Antibody Fv variants against a TetR family transcriptional regulator

The target was a TetR family transcriptional regulator from Streptosporangiaceae.

Target sequence: MSQYYQVGEQVLWNPSNGVSALFLRSAQALAPEAGLPTGLGPMRSDECQIDLETFTAFVGALVDRYERTNHPILHALMEGFIATALVLVQRAGAELGRSAPGDGRRDVQVGGPSTGLPDGRSDGRSDGRWAELCARYARAMPR

Starting Fv, with the heavy chain (HC) and light chain (LC) each numbered sequentially: VH: QITLKESGPTLVKPTQTLTLTCTFSGFSLSMPLVGVSWIRQPPGKALEWLASINWLDKKSYNPSLKSRLTVTKDTSKNQVVLTMTNMDPVDTATYYCARSRLFRLGYWGQGTLVTVSS VL: DIQMTQSPSSLSTSVGDRVTITCRASQDTKTGRAWYQQKPGKAPKLLIYDTSKLQSGVASRFSGSGSGTDFTFTISSLQPEDVATYFCQQFKGDRYTFGQGTKLEIK

The two are predicted to dock like this:
Amino acid sequence: MSQYYQVGEQVLWNPSNGVSALFLRSAQALAPEAGLPTGLGPMRSDECQIDLETFTAFVGALVDRYERTNHPILHALMEGFIATALVLVQRAGAELGRSAPGDGRRDVQVGGPSTGLPDGRSDGRSDGRWAELCARYARAMPR
Amino acid sequence: QITLKESGPTLVKPTQTLTLTCTFSGFSLSMPLVGVSWIRQPPGKALEWLASINWLDKKSYNPSLKSRLTVTKDTSKNQVVLTMTNMDPVDTATYYCARSRLFRLGYWGQGTLVTVSS
Amino acid sequence: DIQMTQSPSSLSTSVGDRVTITCRASQDTKTGRAWYQQKPGKAPKLLIYDTSKLQSGVASRFSGSGSGTDFTFTISSLQPEDVATYFCQQFKGDRYTFGQGTKLEIK
Repeated sequence: MSQYYQVGEQVLWNPSNGVSALFLRSAQALAPEAGLPTGLGPMRSDECQIDLETFTAFVGALVDRYERTNHPILHALMEGFIATALVLVQRAGAELGRSAPGDGRRDVQVGGPSTGLPDGRSDGRSDGRWAELCARYARAMPR
Repeated sequence: QITLKESGPTLVKPTQTLTLTCTFSGFSLSMPLVGVSWIRQPPGKALEWLASINWLDKKSYNPSLKSRLTVTKDTSKNQVVLTMTNMDPVDTATYYCARSRLFRLGYWGQGTLVTVSS
Repeated sequence: DIQMTQSPSSLSTSVGDRVTITCRASQDTKTGRAWYQQKPGKAPKLLIYDTSKLQSGVASRFSGSGSGTDFTFTISSLQPEDVATYFCQQFKGDRYTFGQGTKLEIK
């Protein structure tokens, strides 16, 4: 059994019921840390509507709080949720007002344009941390 | 303090390629939810969004200009580069870079006027 | 593919008057409705974001509202320093779209 996370008619994520329930409860538990509403609507008929502006502000506030501290346990408790939520925000931002299967530059972006760049400059220690987590999590987050 | 500044040629001949660099400080493209956008404005006319690149290296282009535009970033230098091919006098405009975050453009460079003429 | 129609294209009115500028989008994007002020020779300045939220440091006489395909920008009492061109914005599909602008002048 699975549930859907959507902005309008665009499905962003289709987790199992267990993962979905944990995600929703985690969002509510983290709301006081952000000081903002979550932007996640009620689960109705296995669908959760996301208010994108509210949700993105919520995730941004969690990122800001995470970055204000270096406490390793607080980071561990927040990181998995933040990375999952960042994948959703990124997927929602890519939504198009039309079907655009021929918009190939986006596919190239996801596919790693670094194949054409000999730069090997992965100087992104901290620069690449969130991006790496989001890439890994996105592979485990079916639509 | 967040700042952005555009640099590059101010005079370009028709058919040439324009390359503009946005150098910024006070933020990094390694920060989640952050991007840089390029916008142009012909004298006395409306703003026109050209391209954006974000912290995940996701690139977006104005569909009417997509074949002429390339945007790239160098996170370690805090730079974003716009390349626009086959310039024409109608492309004469002030070119801005701006920080994108949370669906809005809160910080803009001063802009650079690029004139395309023989 | 979002079409933005901003009206009026120009407006001349008196100090102290209420000013209203309207944007109509061809589709309801639900996200990224914003308003910018631009004075001659300057970059645009963000005033309103997320339809109705005031950017930090922006005077409270500026406001925004709207839903669906229509959203509005209001100056409750026009001041001399508000002479500028105003642009609306939407965001959808990783793309920004701007209205054509409204030039505001004082009589």

All structures and outcomes here were computed, and none was measured.

Step 1 changed L to A at HC position 33, in CDR-H1, where the leucine lay against target L86 and V89. The variant underperformed badly in silico and was dropped. It could not be placed reliably on the target, so its contacts were unknown, but a methyl group was probably too small to cover that hydrophobic patch.

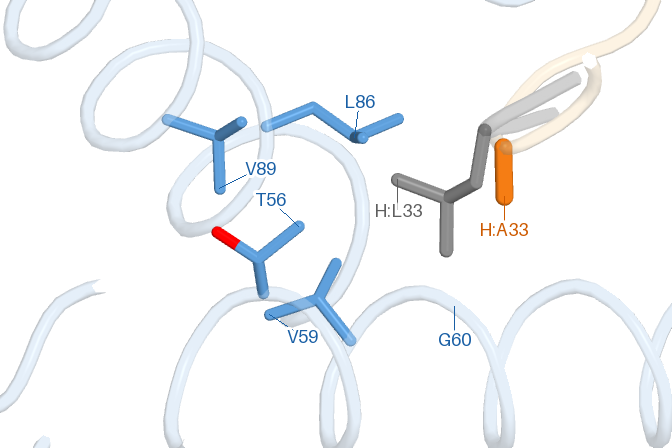
L to A at HC position 33, with the old side chain in gray, the new one in orange, and target residues including L86 and V89 in blue. These views use one predicted model apiece and draw its polar contacts as dashes; the description keeps to bonds found in a majority of the models.

Step 2 was S to R at HC position 28, a CDR-H1 site with no consistent target contact. Predicted affinity was higher, and this variant became the parent sequence. The arginine formed a salt bridge with target D127, and as the Fv shifted, HC M31 met target E67 and HC L33 met target T56. A long, positive side chain apparently reached an acid that serine could not.

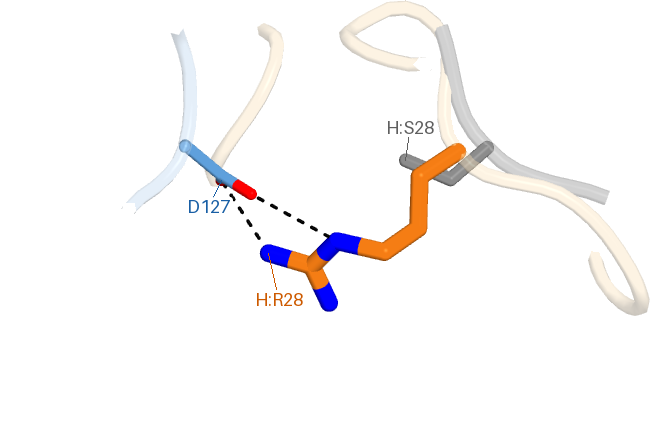
S to R at HC position 28, shown with target D127.

Step 3 combined K to L at HC position 59 (CDR-H2) with R to I at HC position 101 (CDR-H3). The lysine had only grazed target D107 and V108, while the arginine had a salt bridge to target D64 and a hydrogen bond to the backbone of target G60. The pair was computed to be unfavorable and was set aside. Both new residues made only marginal contact, and the Fv moved, gaining a salt bridge from HC R104 to target E53 but separating HC W55 from target L86. Losing the arginine's polar interactions was the likelier cause, though the substitutions were not tested separately.

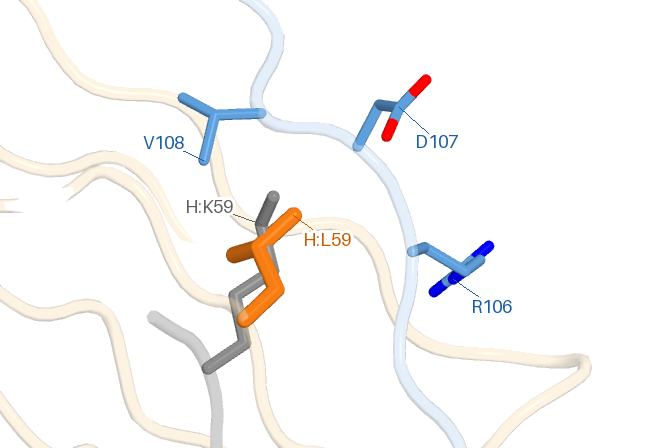
K to L at HC position 59, shown with target R106, D107 and V108.

Step 4 tried T to R at LC position 31, in CDR-L1, where the threonine rested on target E53. The predicted effect was negative, so the parent sequence stayed. The arginine merely brushed target L52 and E53 and made no salt bridge. Despite its complementary charge, it may have been too long and flexible for a site suited to close packing.

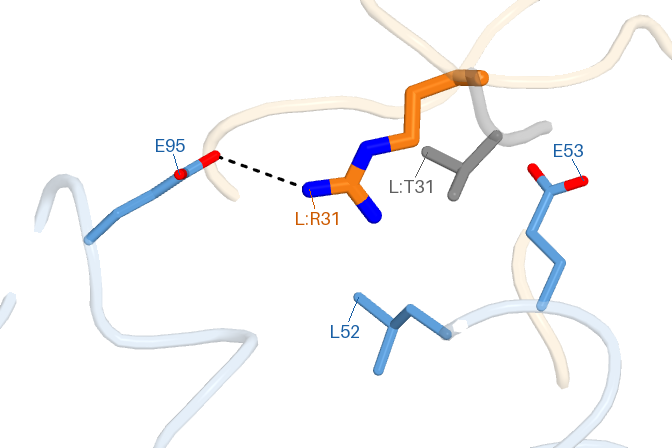
T to R at LC position 31, shown with target L52, E53 and E95.

Step 5 paired F to L at HC position 103 (CDR-H3) with G to R at LC position 93 (CDR-L3). The phenylalanine had covered target L52, E53 and T56, and the glycine had lightly touched target L96 and G97. Predicted affinity was much lower, and neither substitution was kept. The leucine retained only target E53, which LC T31 no longer reached. The arginine hydrogen-bonded to the backbone of target L96 and lay against target G97. Either losing the broad ring or replacing a flexible glycine could have been responsible.

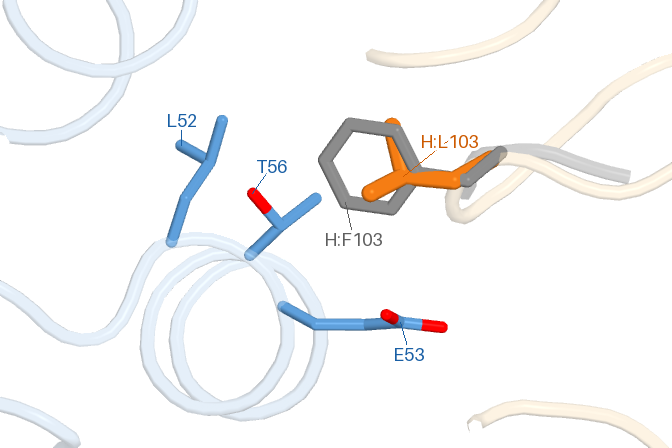
F to L at HC position 103, shown with target L52, E53 and T56.

Step 6 was R to N at LC position 33, in CDR-L1, where the arginine made glancing contact with target E53. This was predicted to be very harmful and was discarded. The asparagine found no regular partner, and the shifted Fv lost the contacts of HC L33 with target T56 and LC T31 with target E53. The old contact seemed too slight to explain so large a drop, although a positive charge near the glutamate may have mattered.

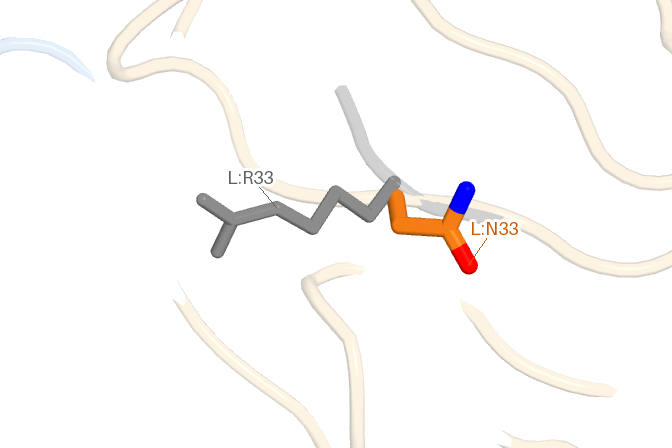
R to N at LC position 33, with no target residue near enough to be drawn.

Step 7 changed T to I at LC position 31, the CDR-L1 threonine lying on target E53. The variant outperformed the parent sequence in silico and replaced it. Isoleucine contacted both target L52 and E53. In the adjusted pose, LC R33 formed a salt bridge with target E53, LC K30 reached target V7, and HC F103 traded target L52 and E53 for V89. Keeping threonine's branched shape while adding nonpolar surface probably suited the neighboring target leucine.

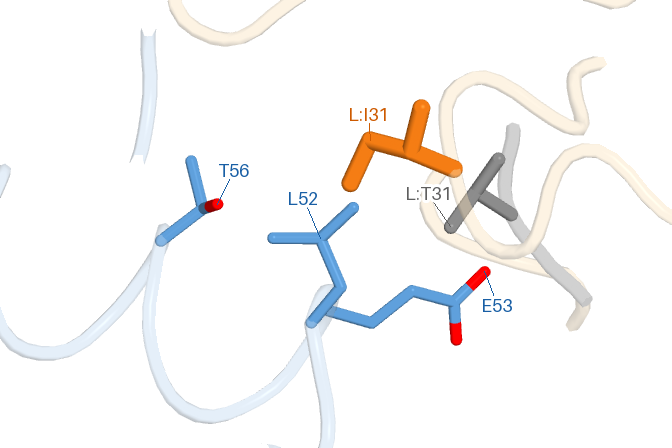
T to I at LC position 31, shown with target L52, E53 and T56.

Step 8 tested F to Y at LC position 91, in CDR-L3, whose ring sat against target G93. The substitution was computed to be unfavorable, and phenylalanine stayed. The tyrosine held no stable contact, and HC S30 came away from target D127. There may have been no room or hydrogen-bond partner for the added hydroxyl.

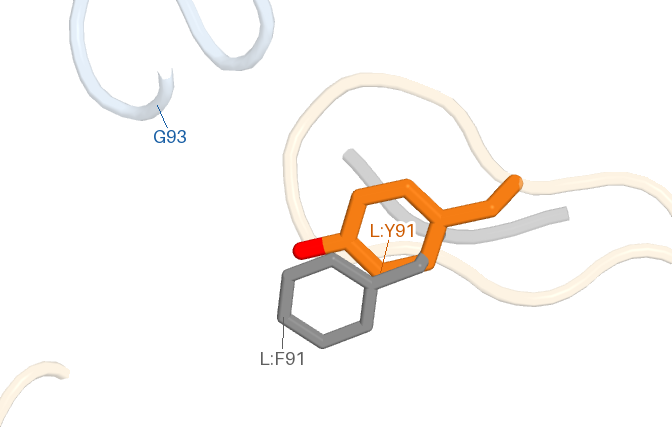
F to Y at LC position 91, shown with target G93.

Step 9 joined L to V at HC position 102 (CDR-H3) with R to Y at LC position 33. The leucine had touched target T56, and the arginine had paired with target E53. Together they underperformed in silico and were left out. Valine contacted target T56 and A57, but tyrosine made no lasting contact, and HC W55 and HC F103 left target C134 and V89, respectively. The missing salt bridge was a plausible cause, with the valine's share unresolved.

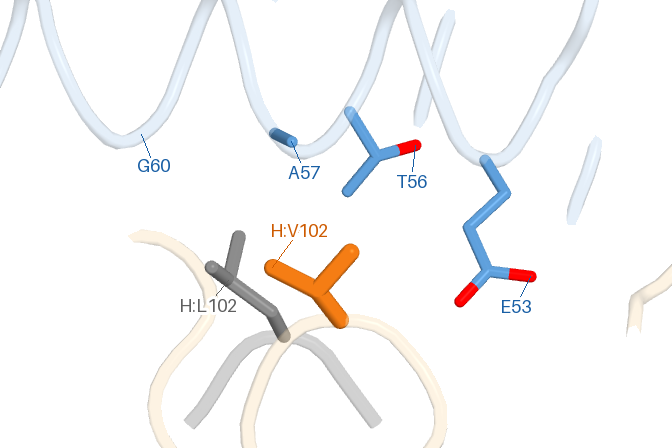
L to V at HC position 102, shown with target E53, T56, A57 and G60.

Step 10 combined L to F at HC position 105 (CDR-H3) with D to N at LC position 50 (CDR-L2). The leucine had no consistent target contact, whereas the aspartate sat against target E53, bringing two negative charges together. The predicted effect was positive, and both substitutions entered the parent sequence. Asparagine kept the contact without the charge, LC I31 also reached target T56, and the phenylalanine did not engage the target. Relief of repulsion was the simplest explanation, but an indirect contribution from HC F105 could not be excluded.

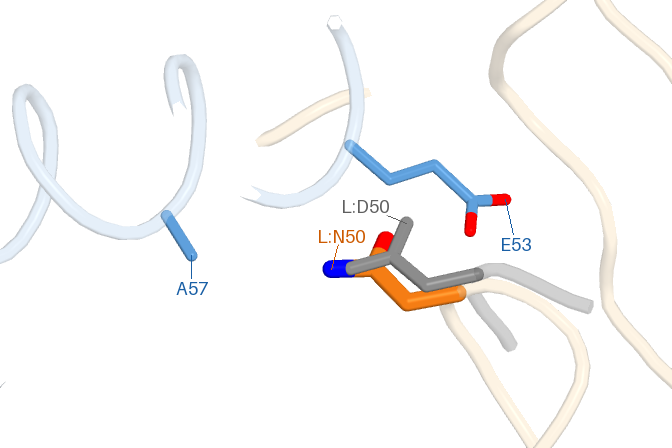
D to N at LC position 50, shown with target E53 and A57.

Step 11 was F to Y at HC position 103, whose ring by then lay on target T56 and V89. It was predicted to be harmless but offered no clear gain, so the parent sequence was retained. Tyrosine made the same contacts, suggesting that the shared ring did the work and the hydroxyl was simply tolerated.

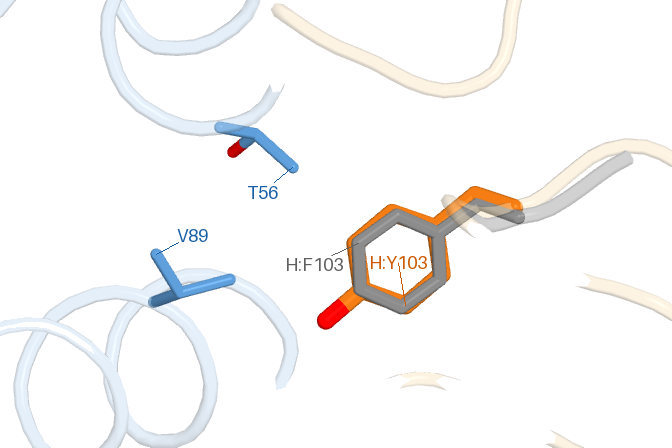
F to Y at HC position 103, shown with target T56 and V89.

Step 12 changed K to Q at HC position 58, a CDR-H2 residue that skimmed target Q90 and A94. Predicted affinity was lower, and lysine was kept. Glutamine lightly touched target Q90 and V108, while a shift in pose took LC K30 off target L52. These marginal contacts did not clearly explain the result.

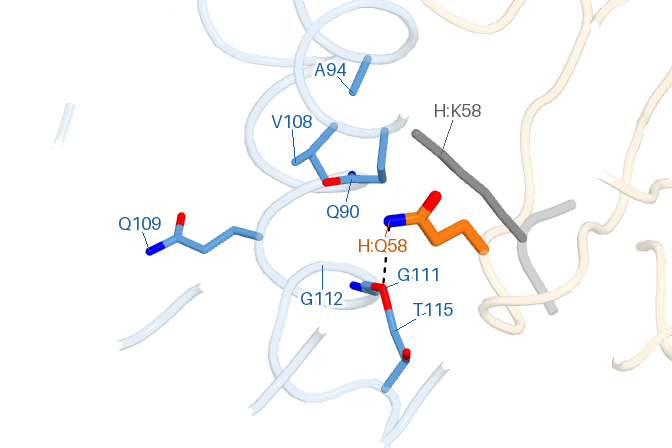
K to Q at HC position 58, with target residues including Q90, A94 and V108.

Step 13 tried R to S at LC position 33, the salt-bridge partner of target E53. The predicted effect was strongly negative, and the variant was dropped. Serine had no dependable contact, and packing was lost between HC M31 and target E67, HC F103 and target V89, and LC K30 and target L52. Together with the asparagine and tyrosine variants, this suggested that arginine's reach and charge helped orient the whole Fv.

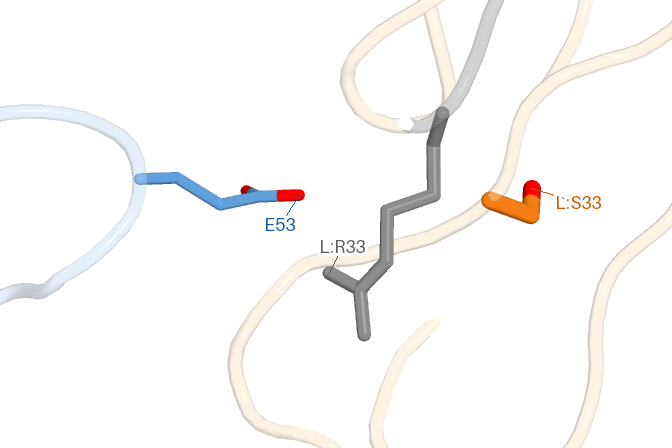
R to S at LC position 33, shown with target E53.

Step 14 paired L to M at HC position 33 with D to R at LC position 94 (CDR-L3). The leucine had rested on target L86 and V89, and the aspartate had shared a backbone hydrogen bond with target G93. The combination was predicted to be harmful and was not carried forward. Those contacts all survived, with methionine adding target V59 and arginine adding target A94, although LC K30 lost target L52. The contacts gave no clear explanation; methionine's flexibility or the charge reversal might have carried a cost.

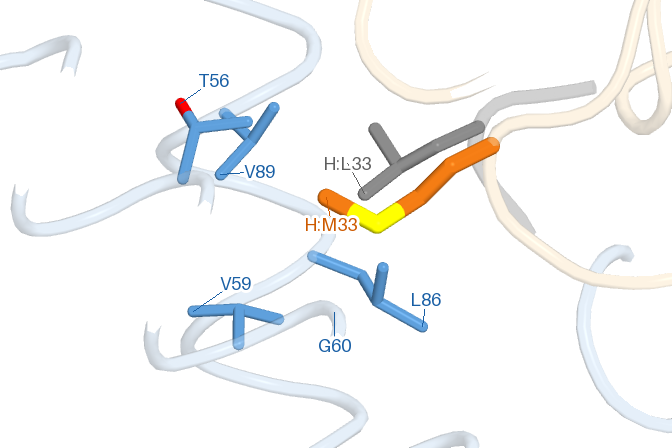
L to M at HC position 33, with target residues including V59, L86 and V89.

Step 15 was R to E at HC position 101, where the arginine formed a salt bridge with target D64. This was computed to be highly unfavorable, and arginine remained. The glutamate had no persistent contact, and the Fv settled differently, gaining some packing but pulling HC W55 off target C134 and HC F103 off target V89. Turning an attraction into a likely repulsion probably accounted for the drop.

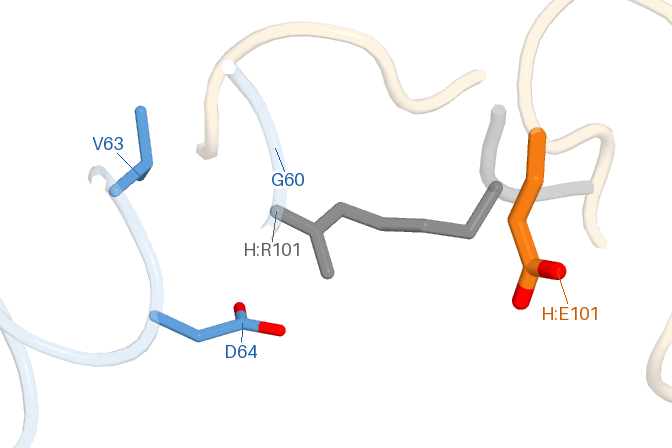
R to E at HC position 101, shown with target G60, V63 and D64.

Step 16 tested D to I at HC position 57, a CDR-H2 site without a regular target partner. Predicted affinity was about the same, and the parent sequence stood. Isoleucine only grazed target D107, presumably too little contact for its hydrophobic surface to matter.

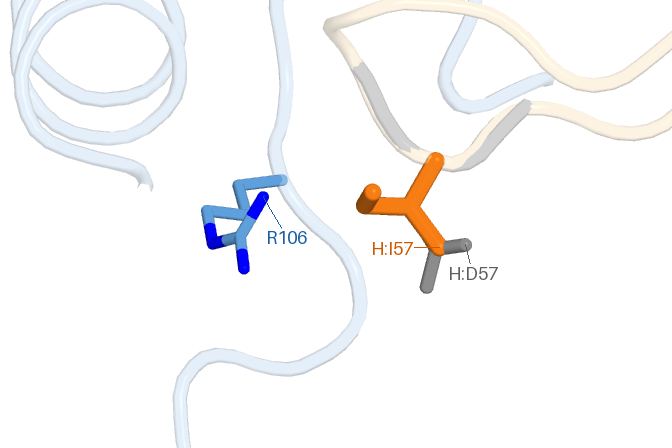
D to I at HC position 57, with the old binder overlaid on the new pose and target R106 drawn.

Step 17 changed D to N at HC position 57, replacing the same unengaged aspartate. The predicted effect was neutral, so aspartate was retained. Asparagine made only faint contact with target P118, which fitted a peripheral site with little preference among the side chains tried.

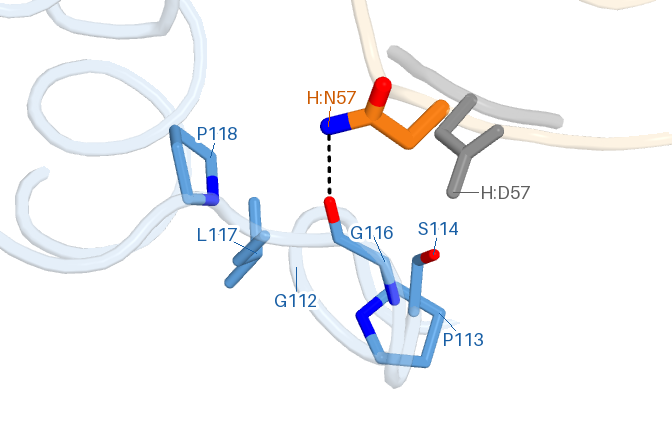
D to N at HC position 57, with target residues including G116, L117 and P118.

The best design overall came from step 10 and far outperformed the starting Fv in silico. It carried S to R at HC position 28, L to F at HC position 105, T to I at LC position 31 and D to N at LC position 50, and its interface was modelled with confidence.

Best sequence: VH: QITLKESGPTLVKPTQTLTLTCTFSGFRLSMPLVGVSWIRQPPGKALEWLASINWLDKKSYNPSLKSRLTVTKDTSKNQVVLTMTNMDPVDTATYYCARSRLFRFGYWGQGTLVTVSS VL: DIQMTQSPSSLSTSVGDRVTITCRASQDTKIGRAWYQQKPGKAPKLLIYNTSKLQSGVASRFSGSGSGTDFTFTISSLQPEDVATYFCQQFKGDRYTFGQGTKLEIK

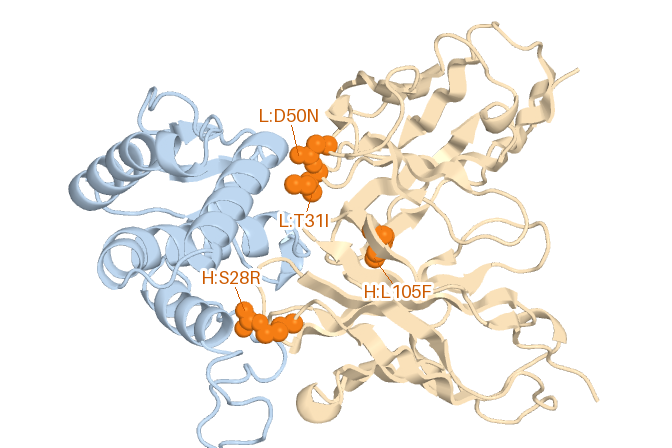
The whole final complex, with the target in pale blue, the binder in pale orange and the side chains that differ from the start as orange spheres.

For this target, the predictions favored a hydrophobic center flanked by arginines that could reach acidic residues. HC P32, L33 and W55 gathered around target L86, with W55 extending to target W130, A131 and C134, although HC P32 and W55 were never varied. Leucine was the preferred residue among those tried at HC 33, and either phenylalanine or tyrosine served at HC 103 against target T56 and V89. Isoleucine suited LC 31 beside target L52, and phenylalanine suited LC 91 against target G93.

Around that center, the favored charge pairs were HC R28 with target D127 and E67, HC R101 with target D64, and LC R33 with target E53. A neutral residue at LC 50 also appeared preferable beside target E53, though it was only tested together with HC F105. HC 57 was tolerant.

The predictions argued against shrinking HC L33 to alanine, reversing the charge of HC R101, replacing LC R33, adding a hydroxyl to LC F91, or exchanging HC K58 for glutamine. They also gave no support to adding positive charge indiscriminately: arginine was predicted to be helpful at HC 28, where it formed a salt bridge, and harmful at LC 31, where it merely lay near an acid.